The target was an effector-associated domain EAD1-containing protein from Pseudomonadota.

Target sequence: MPPQDPWAALESALIEVYPFGPRDQEIWSRAGGDLSRLEFHSTGQAAWHSALRKLKQGGGGRSITFAALLKTALEDFSNHPILAAIQAP

Starting nanobody binder, numbered sequentially along the chain: QVQLVESGGGLVQAGGSLRLACIASGRTDGIVVTAWFRQAPGKEREFVAAIDQKSGDPYYGESVKGRFTISRDNAKNTVYLQMNRLKPEDTAVYFCAALELRRRSRGRYSSELFWGQGTQVTVSS

This is the structural model for those sequences.
């Protein structure tokens, strides 16, 4: 069965377009997050997984939300079909 | 640099099935997502389905979930849309789109979305 979880869809897309993790292109900070709240990881995949887990728990910075992160990613990749199809939970 | 050709459209009765194909040619190694959109006359273009080319994971619009299946055959550079239990409201021009990621200087990525010319699907009652 295909996954339709918006968190999983967002994680997969972010790993792809920001392969260096939440610091890549300053995406986390631009979305209202605080990189100092995130744990270090040696791969972008692990960094994104950890960051999104923290975000799901309400952490990662004062202003960052699922919707803010998605909006910021769409500003960079406005033509991404999967990002554009995601609905914030 | 990427060309997409759709096929498989046509006229079908409600309750019937069609399978669309989207064949990619040219520089296809950078394609990361292939998607289907549709547009009925007087309506905005609607997302139908997408497949992540790396993972093979499919994504569906709410109106087609459970009736349509997207799949791929990477050996043929082809993405399929199997459309079952078709309804008159599925009538539209169906467009294939492919997202290419390109690595820019300093490790940054940019993207470009390539479109096919579309194939007409008409569902009669």
């Amino acid at each position: 069965m295909p996954p339709q979880d918006p968190w999983a869809a967002l994680e997969s897309a972010l790993i792809e377009v920001y392969p260096f993790g939440p610091r890549d292109q300053e995406i986390w900070s631009r979305a209202g997050g605080d990189l100092s709240r995130l744990e270090f990881h040696s791969t972008g995949q692990a960094a994104w997984h950890s960051a999104l887990r923290k975000l799901k728990q309400g952490g990662g910075g004062r202003s960052i939300t699922f919707a803010a992160l998605l909006k910021t990613a769409l500003e960079d990749f406005s033509n991404h079909p999967i990002l554009a199809a995601i609905q914030a939970p | 640099q990427v060309q997409l050709v759709e096929s498989g459209g046509g006229l079908v009765q409600a309750g019937g099935s069609l399978r669309l194909a989207c064949i990619a040619s040219g520089r296809t190694d950078g394609i990361v997502v292939t998607a289907w959109f549709r547009q009925a006359p007087g309506k905005e273009r609607e997302f139908v389905a997408a497949i992540d080319q790396k993972s093979g994971d499919p994504y569906y619009g709410e109106s087609v979930k459970g009736r349509f299946t997207i799949s791929r055959d990477n050996a043929k550079n082809t993405v399929y849309l199997q459309m079952n239990r078709l309804k008159p409201e599925d009538t539209a021009v169906y467009f294939c789109a492919a997202l290419e990621l390109r690595r820019r200087s300093r490790g940054r990525y940019s993207s470009e979305l390539f479109w096919g010319q579309g194939t007409q699907v008409t569902v009669s009652s």

All structures and outcomes were computed, and none was measured by experiment.

D57V + L113N: predicted binding deteriorated sharply versus the starting design, and no reliable complex emerged. The binder's Asp57, in CDR2, had made no steady contact, whereas Leu113, in CDR3, had rested against target Asn79 and Pro81. A polar asparagine may have suited the proline ring poorly, though the substitutions were not separated.

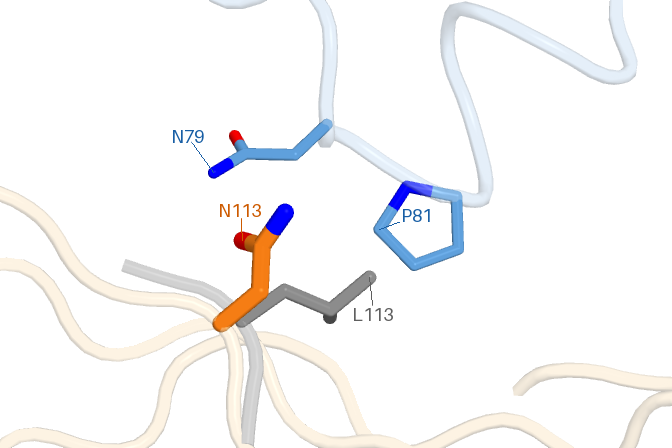
L113N laid onto the earlier pose beside target Asn79 and Pro81, with the old side chain gray, the new one orange and target residues blue. The close-ups each come from a single predicted structure, whose polar contacts are dashed; some don't hold up in repeat predictions, and the text doesn't count them.

With A50M + Y59I engineered into the binder, the target was predicted to find it a much looser partner, with no dependable pose. Both CDR2 residues had touched target Ile82, and Tyr59 also reached Ala9. Methionine may have crowded this patch, or isoleucine may have covered it less well than an aromatic ring.

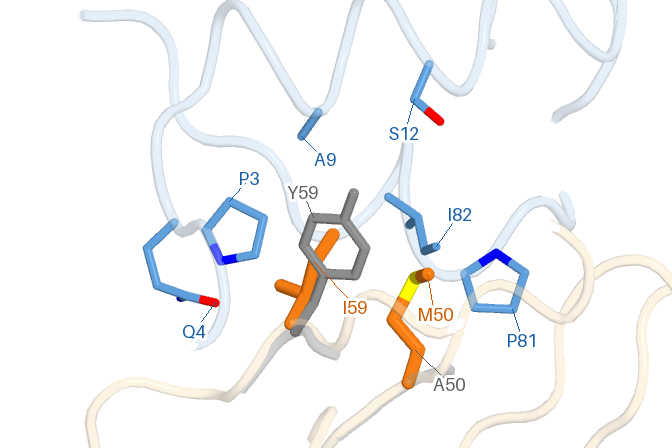
A50M and Y59I laid onto the earlier pose near target Ala9, Pro81 and Ile82.

Against the target, the Y59W + L99E form performed far worse in prediction than the running best, and could not be placed with confidence. The binder's Leu99, in CDR3, had lain against target Asn79, His80 and Pro81. Burying a charge there could have been costly, as could fitting a larger ring at position 59.

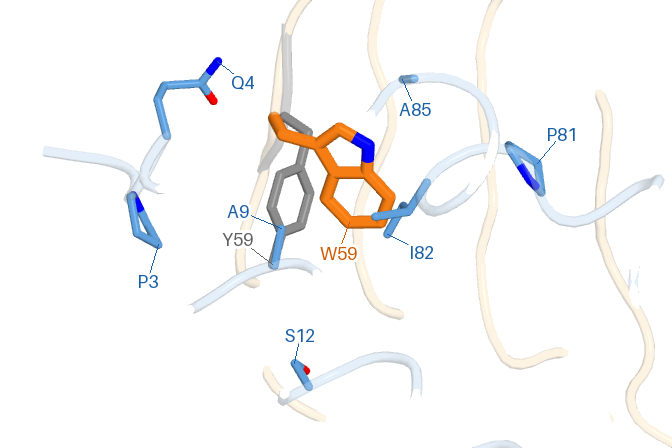
Y59W laid onto the earlier pose near target Ala9, Ile82 and Ala85.

Note on D52E + L99A: predicted affinity weakened greatly, and the binding mode became uncertain. The binder's Asp52, in CDR2, had hydrogen-bonded to target Ser12 but sat near the like-charged Glu16. Glutamate kept that charge on a longer side chain, while alanine removed most of Leu99's packing surface. Either could have been responsible.

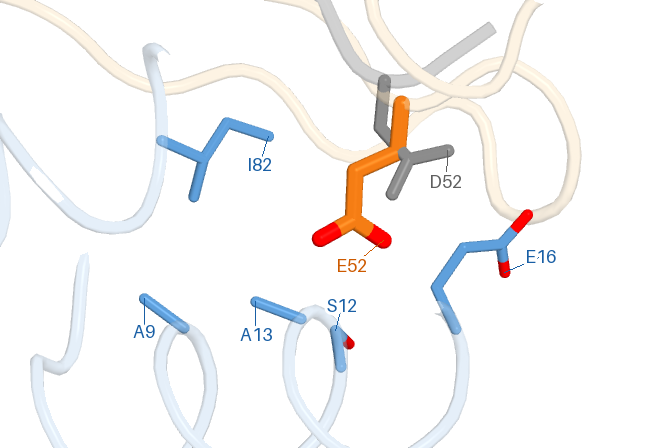
D52E with target Ser12, Glu16 and Ile82.

The L99Q variant's predicted grip was far looser than before, with no credible pose. This substitution stood alone and showed that Leu99 mattered. Together with the glutamate and alanine variants, it suggested that the target's Asn79 to Pro81 stretch needed a sizeable nonpolar partner.

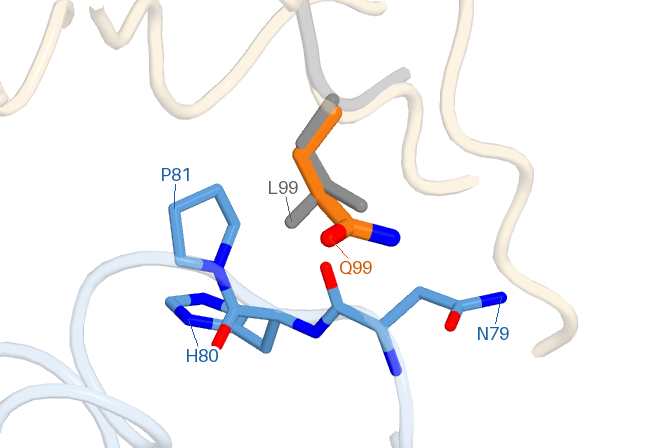
L99Q with target Asn79, His80 and Pro81.

S110R + E112T: predicted binding fell far below the running best, leaving no reliable complex. In the binder's CDR3, Ser110 had only grazed target Phe77, and Glu112 had no steady partner. These sparse contacts did not explain the loss.

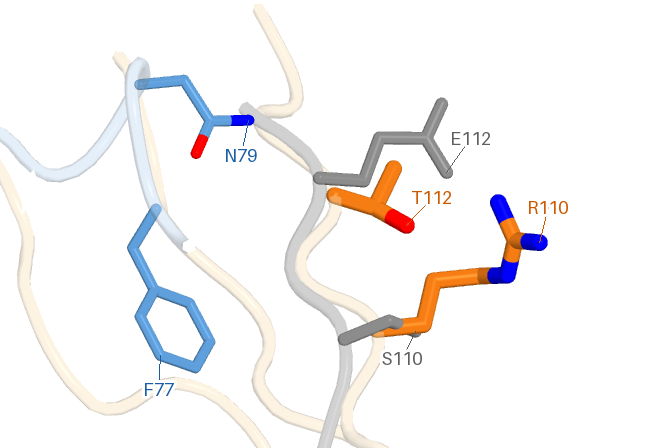
S110R and E112T near target Phe77 and Asn79.

With V32T + Y109R in the binder, the target was predicted to find it a tighter partner, and this design became the running best. In CDR1, Thr32 lay against target Glu16 as valine had. In CDR3, Arg109 kept tyrosine's packing against target Pro19 and Phe77, and added a salt bridge to Asp24, a hydrogen bond to the Val17 backbone and a backbone hydrogen bond with Gln25. The binder's Arg108 also came near the like-charged target Arg30. Arginine's long stem and charged tip plausibly suited this mixed nonpolar and acidic site, although Thr32 may have contributed too.

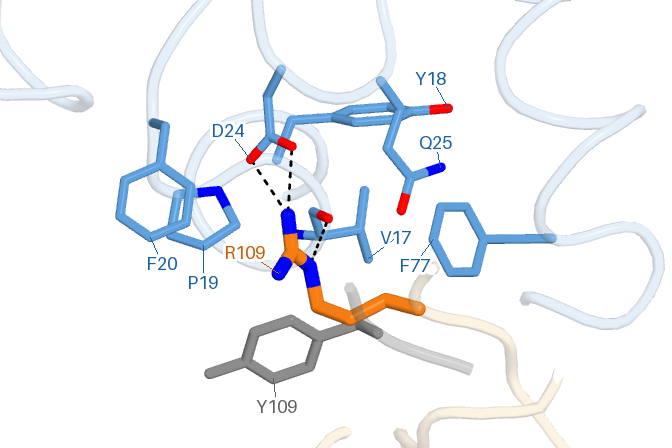
Y109R with target Val17, Pro19, Asp24, Gln25 and Phe77.

The D57G + Y59R form performed far worse than the running best in prediction and had no trustworthy pose. Arginine brought charge to the nonpolar target residues Ala9 and Ile82, where Tyr59 had sat. Glycine replaced a residue with no steady contact but may have made CDR2 more flexible.

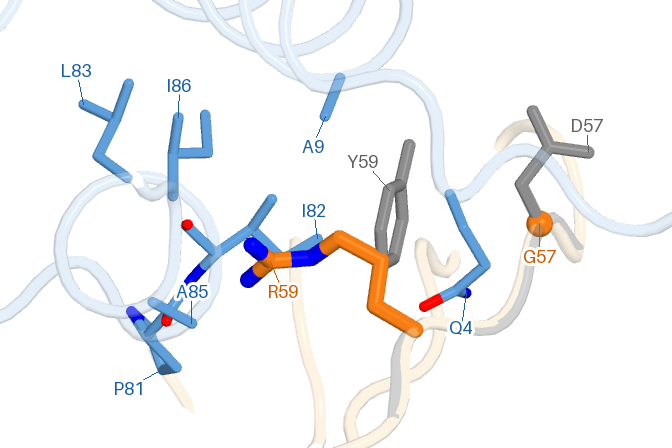
D57G and Y59R laid onto the earlier pose near target Ala9, Ile82 and Ala85.

Note on L101P + E112I: predicted affinity dropped steeply, and no convincing complex formed. The binder's Leu101, in CDR3, had nestled against target Glu16, Val17 and Phe77, while Glu112 only brushed Asn79. Proline could have shortened that reach and distorted the loop, but a cost from replacing Glu112 remained possible.

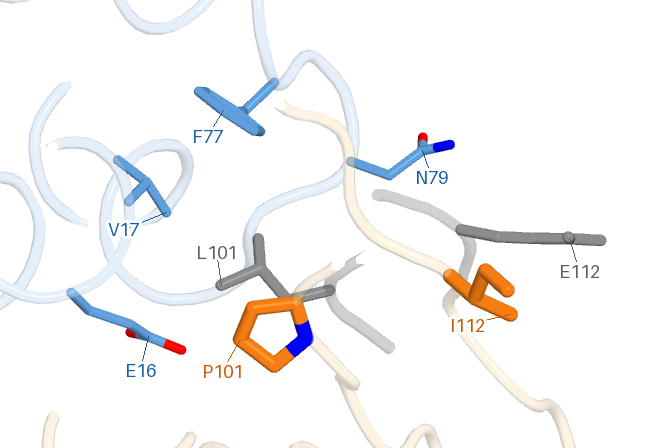
L101P and E112I near target Glu16, Val17, Asn79 and Phe77.

The S55T variant's predicted grip was about as tight as before, and it was not kept. Ser55, in the binder's CDR2, had lacked a steady contact, and threonine only skimmed target Ser12. A new hydrogen bond from the binder's Thr32 to target Glu16 brought no evident benefit.

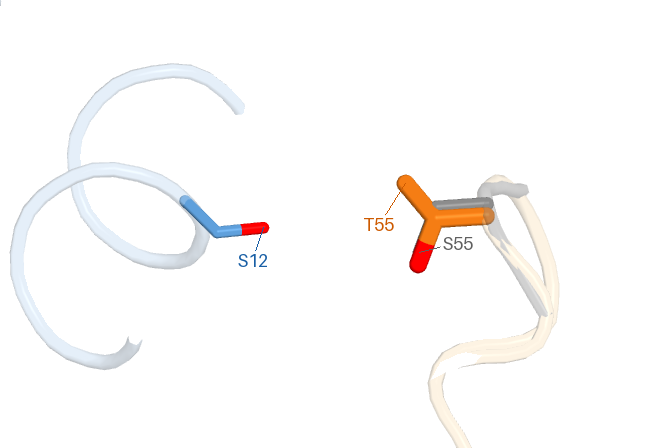
S55T beside target Ser12.

L101H: predicted binding deteriorated greatly versus the running best. Histidine kept leucine's contact with target Val17 but lost Glu16 and Phe77. The binder's Arg109 also slipped off target Pro19, and its new packing against Gln25 and a Thr32 hydrogen bond to target Glu16 did not compensate. A flat, polar ring apparently filled the space by Val17 and Phe77 less well than leucine.

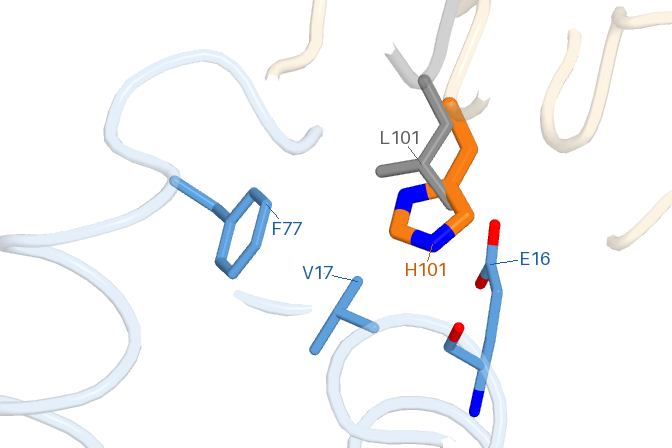
L101H with target Glu16, Val17 and Phe77.

With L113A in the binder, the target was predicted to find it a far looser partner, with no secure pose. Alanine was probably too short to reach target Asn79 and Pro81 as leucine had. With the earlier asparagine variant, this pointed to a need for nonpolar bulk.

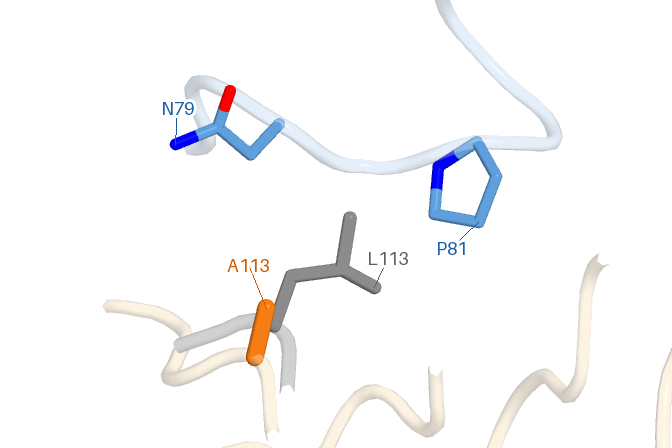
L113A with target Asn79 and Pro81.

The D52I form performed better in prediction than the running best and took its place. By this stage, the binder's Asp52 had shown only its unfavorable proximity to target Glu16. Isoleucine removed that charge and packed against target Ser12, Glu16 and Ile82. The binder's Asp57 gained packing and a hydrogen bond with target Ser12, and Phe47 reached target Pro81, though Ser111 lost its hydrogen bond to target Asn79. Exchanging repulsion for nonpolar contact likely explained the gain.

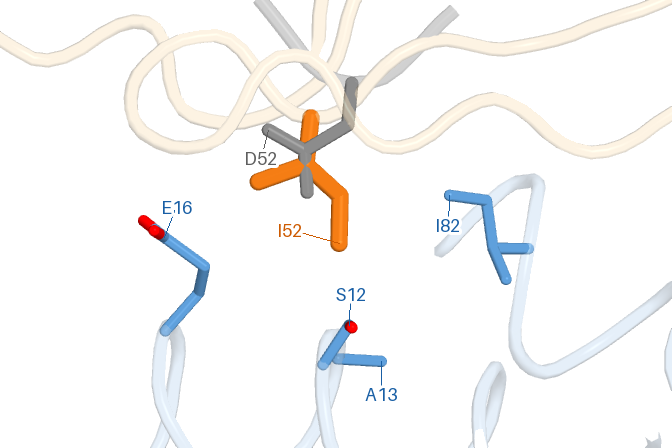
D52I with target Ser12, Ala13, Glu16 and Ile82.

Note on S55T + S110R: predicted affinity stayed about as it was, and neither substitution was kept. Thr55 found no steady partner. Arg110 leaned on target Asp76, which serine had only grazed, but formed no salt bridge, and the binder's Asp57 lost its packing against target Ser12. This tolerance of S110R hinted that E112T had caused the earlier loss, though the background differed.

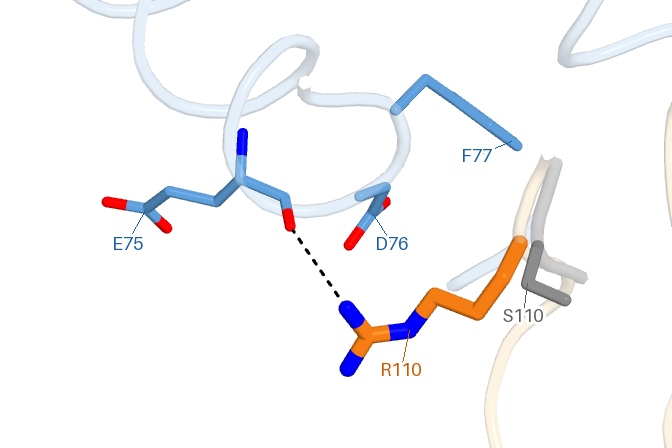
S110R near target Glu75, Asp76 and Phe77.

The K54V + S55T variant's predicted grip was essentially no tighter or looser than before, so the running best stood. In the binder's CDR2, Lys54 had only brushed target Glu16, and neither new residue made a steady contact. The binder's Thr32 gained a hydrogen bond to target Glu16, while Ile52 lost its packing against that residue and Asp57 its packing against target Ser12. These shifts may have offset one another.

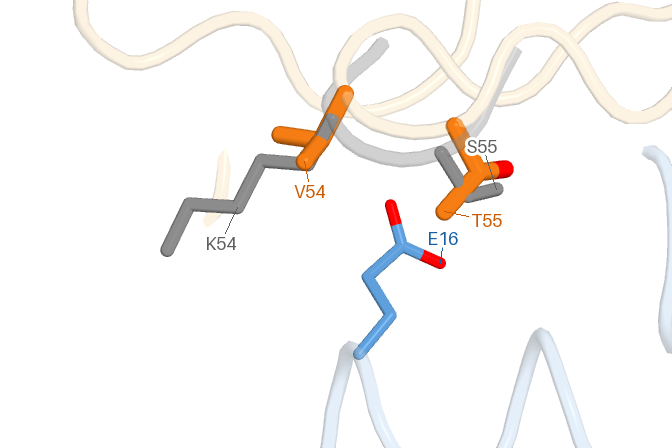
K54V and S55T near target Glu16.

I52L + S110V: predicted binding improved over the running best, and both substitutions were carried forward. Leu52 kept isoleucine's contacts with target Ser12, Glu16 and Ile82 and added Ala13. The binder's Lys54 and Ser55 gained backbone hydrogen bonds with target Glu16, and Ser55 added another through its side chain. Val110 only skimmed target Phe77. Leucine, branching farther from the backbone, may have seated CDR2 better against the helix, but its effect was not isolated.

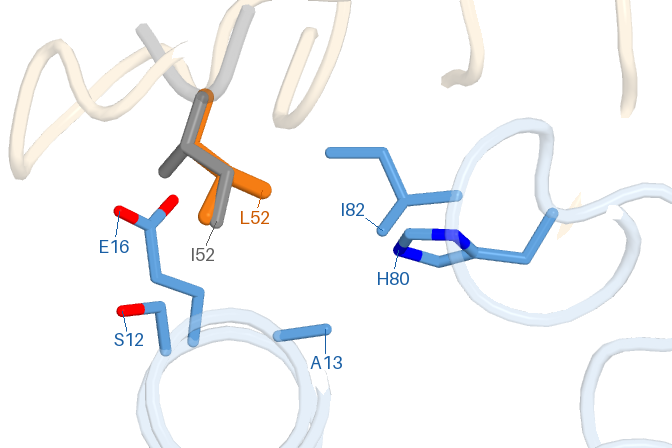
I52L with target Ser12, Ala13, Glu16 and Ile82.

With Y59S + R108Y in the binder, the target was predicted to find it a much looser partner. Tyr59 had by now spanned target Gln4, Ala9, Ile82, Ala85 and Ile86, of which serine kept only Ile82, and the binder's Tyr60 lost its packing against Gln4. In CDR3, Tyr108 still lay against target Gln25 and removed the like-charge pairing with Arg30, while the binder's Arg109 gained a hydrogen bond to Gln25. The lost aromatic surface probably outweighed these gains.

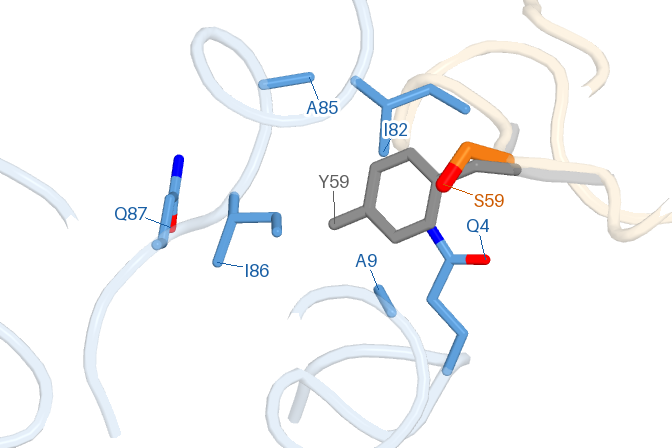
Y59S with target Gln4, Ala9, Ile82, Ala85 and Ile86.

The best design overall came from the I52L + S110V step and differed from the start by V32T + D52L + Y109R + S110V. It had a confidently modelled interface and was predicted to bind far better than the starting nanobody.

Final sequence: QVQLVESGGGLVQAGGSLRLACIASGRTDGITVTAWFRQAPGKEREFVAAILQKSGDPYYGESVKGRFTISRDNAKNTVYLQMNRLKPEDTAVYFCAALELRRRSRGRRVSELFWGQGTQVTVSS

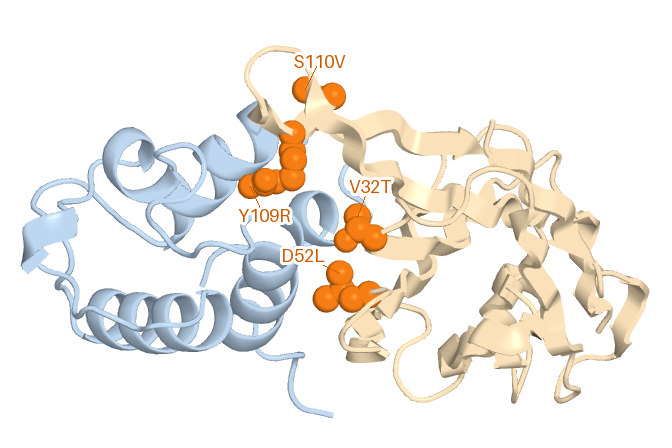
The whole final complex, with the target pale blue, the binder pale orange and side chains differing from the start as orange spheres.

The predictions favored a binder that covered the target's Pro81 and Ile82 region with nonpolar side chains. Leu99 and Leu113 held the Asn79 to Pro81 stretch, supported by the binder's Val33, Ala35, Phe37, Phe47 and Ala50, while Leu101 fitted against target Val17 and Phe77. Position 52 did best with a branched nonpolar residue, and position 59 with tyrosine, although Tyr59 was only ever replaced alongside another substitution.

Around this core, the models favored arginine at binder position 109, facing target Asp24, and hydrogen-bond donors such as Thr32 and Ser55 near target Glu16. Binder positions 54, 55 and 110 tolerated some variation. The predictions argued against an acidic residue at 52, against small or polar replacements for leucines 99, 101 and 113 and, less certainly, against disturbing Glu112.